# Designing a minibinder against a RelE/StbE family toxin

The target is a type II toxin-antitoxin system mRNA interferase toxin of the RelE/StbE family, from Hyphomicrobiales.

Target sequence: MRLVWARYALDDRDTIFSYIERENPRAAVHVDEEIVSAVRRLLDFPESGRPGRIAGTRELVIPRTPYIAAYMVMEDRIRILRVLHGAQKWPSELDDG

Starting binder sequence: SALRNVFILAFKIVKNTKGGEEKYFKMKKQVDEILAKYSKSPKAIIQGEILGTKVVIQFAKDNNGSTTELEKILKEKEEELKKQ

The predicted pose of the binder on its target:
């Protein structure tokens, strides 16, 4: 089982990092580490997220952050599609970048 | 930013040292100014990222940090520039 980041998910991480870093670089690094740690646990527990808003996806709440990882479980990999703020409007579909 | 992994590596070198966060902020501001100047084309963006990564490599050396992963990232960006 491998962990794969879609390009849009990497772009989401960059946007989140830049937003927080303007005010607090330590917090920006910490939040990105929380994102990575949470999604890495999916390698052991692929179905620990809830069924996603978009059919065929799952959603993992990232502890101690307002963010949610949208992902898919595939035979040989977990693909992280997006990292989005739980209170914001979500796209109508989750494209890979 | 496009250099998220580079900045994380740099911050980790100094995060637990006296005055380390201040040194990080000064370096980060310098890199951000470079990235802003090199923003008008895909080629310029890669050139700015190369220059920014070199600043961070020197920062790592000045703070007794490893440059191994940073130099790998630099080499990858230099190869990407050749494709432009």
């Amino acid at each position: 089982m491998r962990l794969v980041w879609a390009r849009y998910a990497l772009d989401d991480r960059d946007t989140i990092f830049s937003y927080i870093e303007r005010e607090n670089p330590r917090a920006a690094v910490h939040v990105d580490e929380e994102i990575v740690s949470a999604v890495r646990r999916l390698l052991d527990f692929p179905e620990s997220g809830r069924p996603g808003r978009i059919a065929g996806t799952r959603e993992l709440v990232i502890p101690r952050t307002p963010y949610i990882a949208a992902y898919m479980v595939m035979e040989d990999r977990i693909r992280i599609l997006r990292v989005l703020h739980g209170a914001q409007k979500w796209p109508s579909e989750l494209d890979d970048g | 930013s496009a250099l998220r992994n580079v900045f994380i590596l740099a911050f980790k070198i100094v995060k637990n040292t006296k005055g380390g966060e201040e040194k990080y902020f000064k370096m980060k501001k310098q890199v951000d100014e470079i990235l802003a100047k090199y923003s008008k084309s895909p080629k310029a963006i890669i050139q700015g990222e190369i220059l920014g990564t070199k600043v961070v490599i020197q920062f790592a050396k000045d703070n007794n940090g490893s440059t191994t992963e940073l130099e790998k990232i630099l080499k990858e960006k230099e190869e990407e520039l050749k494709k432009q």

All structures and binding changes described here are computed predictions, not laboratory measurements.

## 1. Phe11→Asp

The binder's Phe11, in helix 1, rests against the target's Arg26 and Val29. What happens when it becomes aspartate?

Predicted affinity decreases sharply, so the starting design remains the current lead. Asp11 forms a salt bridge with Arg26 and still touches Val29, but it sits near the target's Glu33, which loses its salt bridge to binder Lys12. Charge repulsion and the missing ring probably outweigh the new pairing.

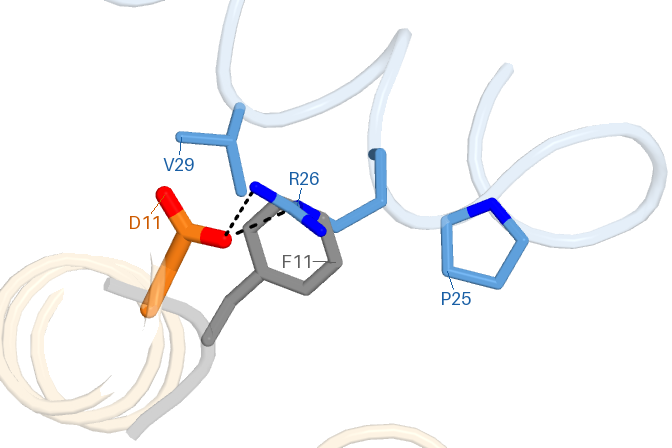
Phe11→Asp, with the old side chain in gray, the new one in orange, and target residues Pro25, Arg26 and Val29 in blue. Throughout, dashed lines are the polar contacts of just the one model drawn; some don't hold up in repeat predictions, and the text doesn't count them.

## 2. Ile8→Leu

Binder Ile8, in helix 1, nestles among the target's Phe17, Val29 and Asp32. How does its isomer leucine compare?

This candidate is far less likely to bind, by the model, and is discarded. It cannot be placed reliably on the target. Since leucine is just as large and similarly hydrophobic, the site may be sensitive to where the side chain branches.

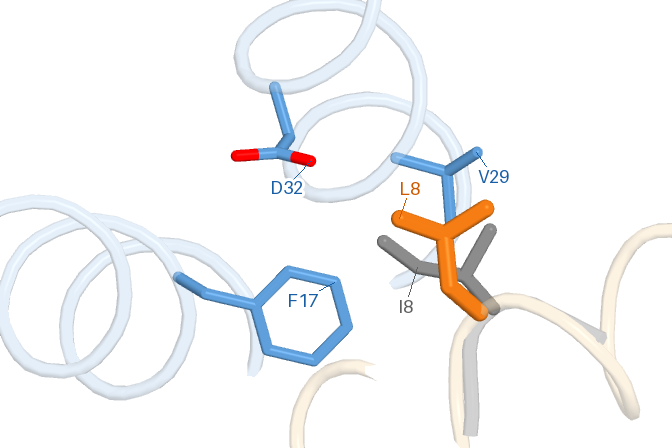
Ile8→Leu beside target residues Phe17, Val29 and Asp32.

## 3. Asn5→Pro

Binder Asn5 lies early in helix 1 and has no consistent contact with the target. Does a proline here matter?

The mutation is expected to enhance affinity, and it joins the current lead. Pro5 makes no lasting contact either, so contacts do not explain the gain. Proline can suit the first turn of a helix, where its restricted backbone might steady neighboring residues.

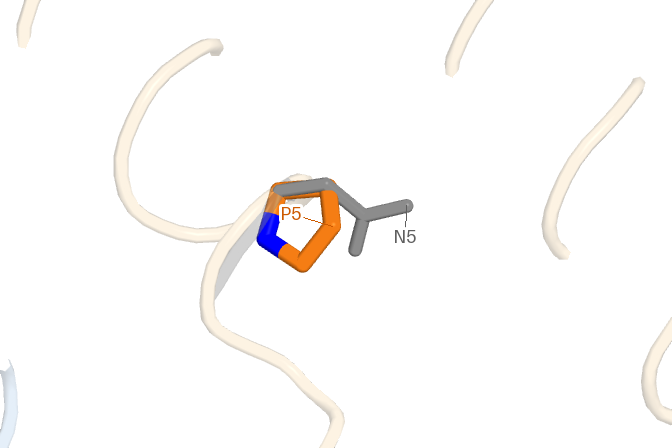
Asn5→Pro, with no target residue near enough to be drawn.

## 4. Ile8→Tyr and Tyr24→His

Binder Ile8 touches the target's Phe17, Val29 and Asp32. Binder Tyr24, in helix 2, lies against the target's Glu21 and Pro25 and hydrogen-bonds to that glutamate. What follows from tyrosine at 8 and histidine at 24?

Predicted affinity falls steeply, and neither mutation is kept. No dependable binding arrangement emerges. Tyrosine may crowd the space isoleucine fills, and histidine may not reach the glutamate, but their effects cannot be separated.

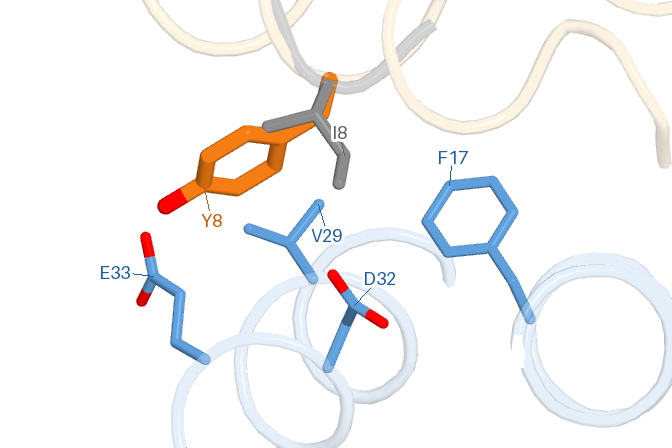
Ile8→Tyr, overlaid on the earlier design's pose, with target residues Phe17, Val29, Asp32 and Glu33.

## 5. Phe7→Ile and Tyr24→Phe

Binder Phe7, in helix 1, leans on the target's Phe17, while binder Tyr24 meets the target's Pro25 and hydrogen-bonds to its Glu21. How does a candidate with isoleucine at 7 and phenylalanine at 24 fare?

The pair is expected to reduce affinity greatly, so the current lead stands. Ile7 still touches Phe17. Phe24 keeps Pro25 but loses Glu21, and binder Phe11 loses a contact with Pro25. The missing hydroxyl is a plausible cause, though removing the ring at 7 may also count.

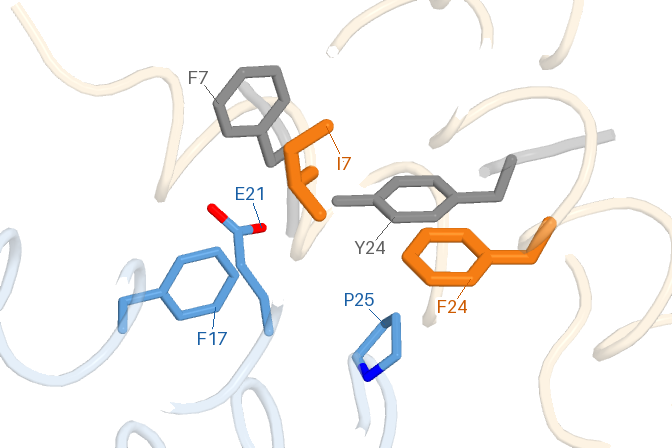
Tyr24→Phe and Phe7→Ile with target residues Phe17, Glu21 and Pro25.

## 6. Lys12→Leu

Binder Lys12, in helix 1, forms a salt bridge with the target's Glu33. What does leucine do in its place?

By the model, binding becomes much less likely, and lysine stays. Leu12 only grazes Glu33. A hydrocarbon side chain offers nothing to balance a carboxylate, which suggests that the charge pair is an important part of this interface.

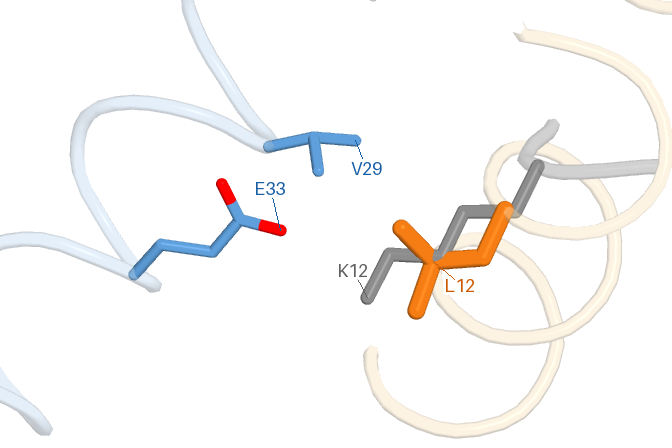
Lys12→Leu near target residues Val29 and Glu33.

## 7. Ile8→Val

Binder Ile8 spans the target's Phe17, Val29 and Asp32. Valine shares its branching but is one carbon smaller. How does the swap play out?

Predicted affinity decreases, and the candidate is set aside. Val8 retains only Asp32. Binder Lys12 gains packing against target Glu33, but the hydrogen bonds from binder Lys15 to target Arg26 and from binder Tyr24 to target Glu21 disappear. An underfilled site may let the whole binder shift.

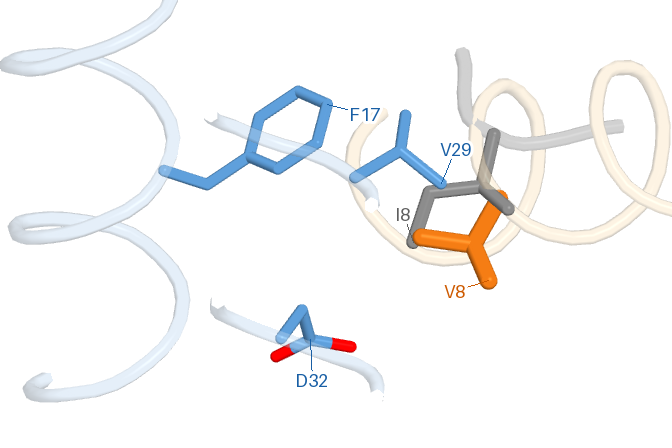
Ile8→Val with target residues Phe17, Val29 and Asp32.

## 8. Phe25→Gln

Binder Phe25, in helix 2, touches the target's Pro25 in the starting design but has no stable contact in the current lead. What is the effect of glutamine?

The candidate is more likely to bind, by the model, and becomes the current lead. Gln25 settles against Pro25. Regaining that contact may help, although this does not show that the position needs a polar side chain.

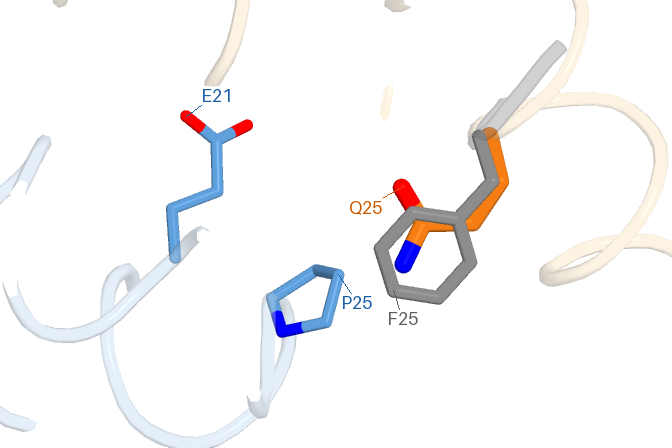
Phe25→Gln beside target residues Glu21 and Pro25.

## 9. Arg4→Ala and Ile8→Leu

Binder Arg4, in helix 1, forms salt bridges with the target's Asp14 and Asp32 and lies along Asp14, Phe17 and the like-charged Arg13. Binder Ile8 contacts target Phe17, Val29 and Asp32. What if they become alanine and leucine?

A large decrease in predicted affinity follows, and both mutations are dropped. The model finds no convincing complex. Alanine removes any repulsion from Arg13 but cannot form salt bridges. Because Ile8→Leu is very damaging alone, the cost of losing Arg4 remains unknown.

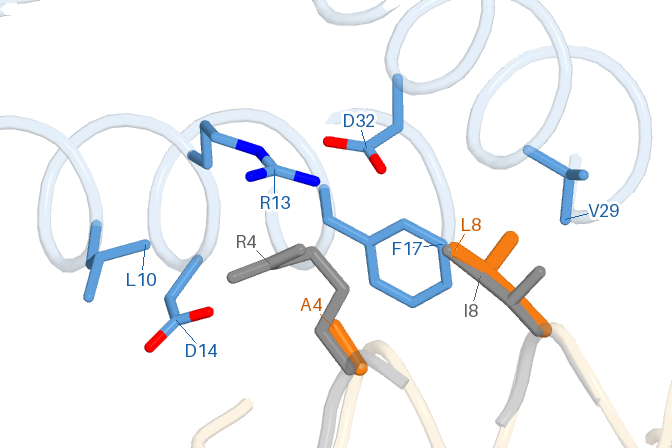
Arg4→Ala and Ile8→Leu, overlaid on the earlier design's pose, with target residues Leu10, Arg13, Asp14, Phe17, Val29 and Asp32.

## 10. Tyr24→Ile and Gln25→Phe

Binder Tyr24 hydrogen-bonds to the target's Glu21, and both it and binder Gln25 touch the target's Pro25. How does isoleucine at 24 perform alongside a return to phenylalanine at 25?

Together they are expected to reduce affinity severely, leaving the current lead unchanged. The binder's placement is too uncertain to assign contacts. Suspicion falls mainly on the loss of tyrosine's ring and hydroxyl, since earlier designs dock with Phe25 present.

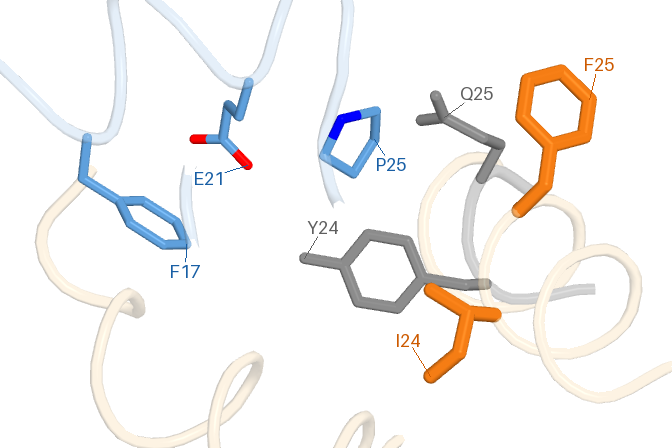
Tyr24→Ile and Gln25→Phe with target residues Phe17, Glu21 and Pro25.

## 11. Tyr24→Lys

Binder Tyr24 rests on the target's Pro25 and hydrogen-bonds to its negatively charged Glu21. What does a positively charged lysine bring?

Predicted affinity drops markedly, so tyrosine is retained. No trustworthy bound structure results. Lysine could in principle pair with glutamate, but its flexible chain probably cannot replace a rigid ring that both covers proline and positions a hydroxyl.

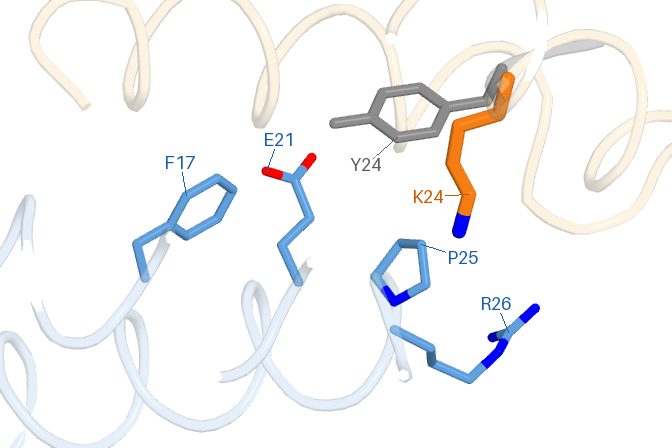
Tyr24→Lys, overlaid on the earlier design's pose, with target residues Phe17, Glu21, Pro25 and Arg26.

## 12. Ala2→Val and Phe11→Lys

Binder Ala2, in the opening loop, just brushes the target's Asp14, while binder Phe11 covers the target's Pro25, Arg26 and Val29. What comes of valine at 2 and lysine at 11?

The model rates this candidate far less likely to bind, and it is not carried forward. Its position on the target is unresolved. Lysine removes the ring and could repel Arg26, in keeping with the poor result for a charged residue in candidate 1, but Val2 may contribute too.

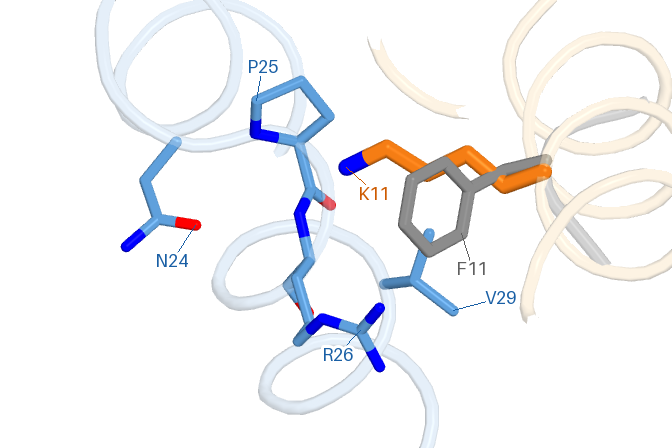
Phe11→Lys, overlaid on the earlier design's pose, with target residues Asn24, Pro25, Arg26 and Val29.

## 13. Lys28→Arg and Leu35→Asn

In the binder's helix 2, Lys28 lies against the target's Glu21 and forms a salt bridge with it, whereas Leu35 has no regular target contact. How do arginine at 28 and asparagine at 35 fare?

Predicted affinity increases, and both mutations enter the current lead. Arg28 keeps the same packing and salt bridge, and Asn35 makes no steady contact. Arginine's broad guanidinium group may suit the glutamate better, but the contacts do not reveal which mutation helps.

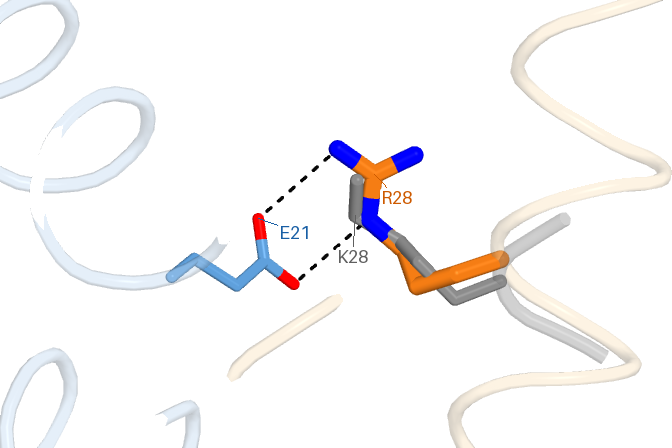
Lys28→Arg next to target residue Glu21.

## 14. Phe7→Asn and Ile8→Val

Binder Phe7 and Ile8 both press on the target's Phe17, and Ile8 also reaches its Val29 and Asp32. What happens with asparagine at 7 and valine at 8?

The combination is expected to reduce affinity substantially and is rejected. Asn7 still meets Phe17, and Val8 touches Phe17 and Val29 but not Asp32. Binder Lys12 gains packing on target Glu33, while binder Phe11 slips off target Pro25, and binder Tyr24 and Arg28 lose their packing against target Glu21. Valine is unfavorable alone, and a small polar residue at 7 probably loosens the fit further.

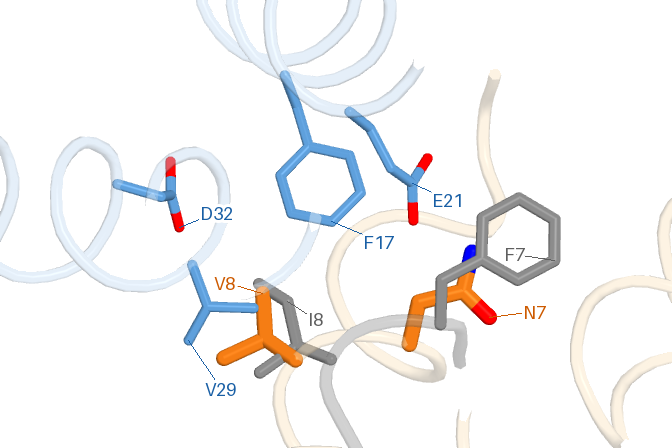
Ile8→Val and Phe7→Asn with target residues Phe17, Glu21, Val29 and Asp32.

## 15. Lys15→Ala and Gln25→Phe

Binder Lys15, at the end of helix 1, makes a backbone hydrogen bond to the target's Arg26. Binder Gln25 now only skims the target's Glu21 and Pro25. What do alanine at 15 and phenylalanine at 25 do?

By the model, binding becomes more likely, and this candidate takes over as the current lead. Ala15 preserves the backbone bond, and Phe25 sits against Pro25. The binder's Asn16 gains a hydrogen bond to Arg26, and the binder's own Glu21 now touches Pro25. Removing a positive charge near Arg26 may help, as may closer packing around Pro25, but neither mutation can be credited alone.

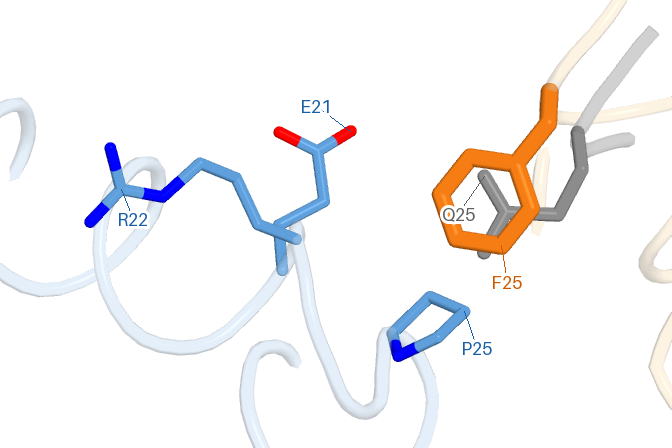
Gln25→Phe with target residues Glu21, Arg22 and Pro25.

## 16. Ile8→Thr

Binder Ile8 still fits among the target's Phe17, Val29 and Asp32. How does threonine, similarly branched but smaller and polar, compare?

Predicted affinity decreases greatly, and isoleucine stays. Thr8 holds on to Val29 but loses Phe17 and Asp32. It probably offers too little hydrophobic surface to fill this site.

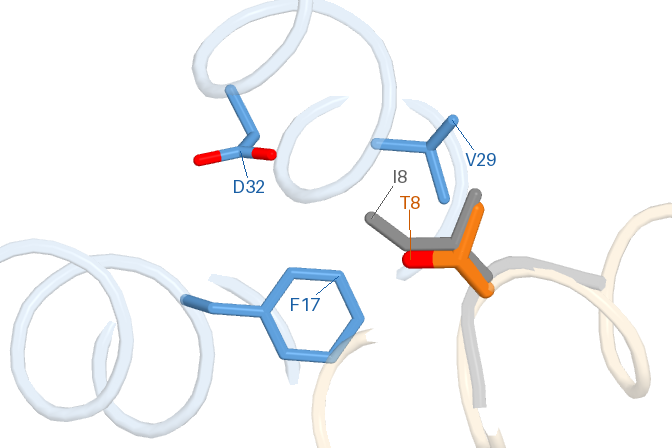
Ile8→Thr beside target residues Phe17, Val29 and Asp32.

## What this target wants from a binder

The best design is candidate 15, which differs from the start by Asn5→Pro, Lys15→Ala, Lys28→Arg and Leu35→Asn. Its interface is confidently predicted, and by the model it is far more likely to bind than the starting design.

Final binder sequence: SALRPVFILAFKIVANTKGGEEKYFKMRKQVDEINAKYSKSPKAIIQGEILGTKVVIQFAKDNNGSTTELEKILKEKEEELKKQ

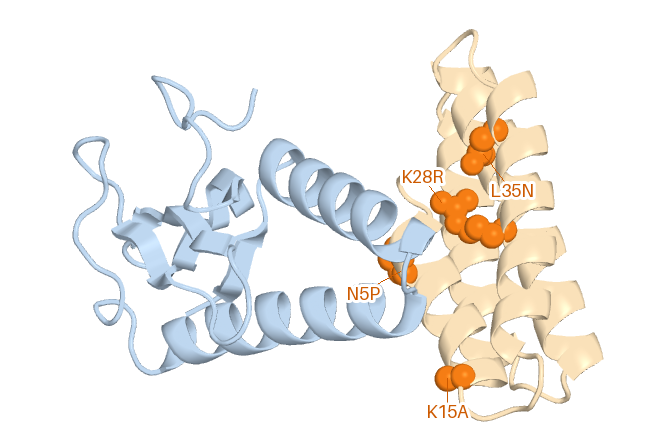
The whole final complex, with the target in pale blue, the binder in pale orange, and side chains that differ from the start as orange spheres.

The predictions favor a closely fitted hydrophobic center on binder helix 1. Phe7 meets the target's Phe17, Ile8 sits among its Phe17, Val29 and Asp32, and Phe11 covers its Pro25, Arg26 and Val29. Position 8 appears to need isoleucine's particular shape. Aromatic rings are favored at 7 and 11, although position 7 is only tested alongside other mutations.

Around this center, the favored designs answer the target's acidic residues with positive charges: binder Arg4 pairs with Asp14 and Asp32, Lys12 with Glu33, and Arg28 with Glu21. Binder Tyr24 supplies both a ring for the target's Pro25 and a hydroxyl for its Glu21. Binder position 25 can reach Pro25 with either phenylalanine or glutamine, while Asn16 and the backbone at 15 hydrogen-bond to the target's Arg26.

The predictions argue against reshaping binder Ile8, putting a charge at 11, making 12 hydrophobic or replacing Tyr24. They favor leaving these residues intact and making changes at the edge of the interface or beyond it.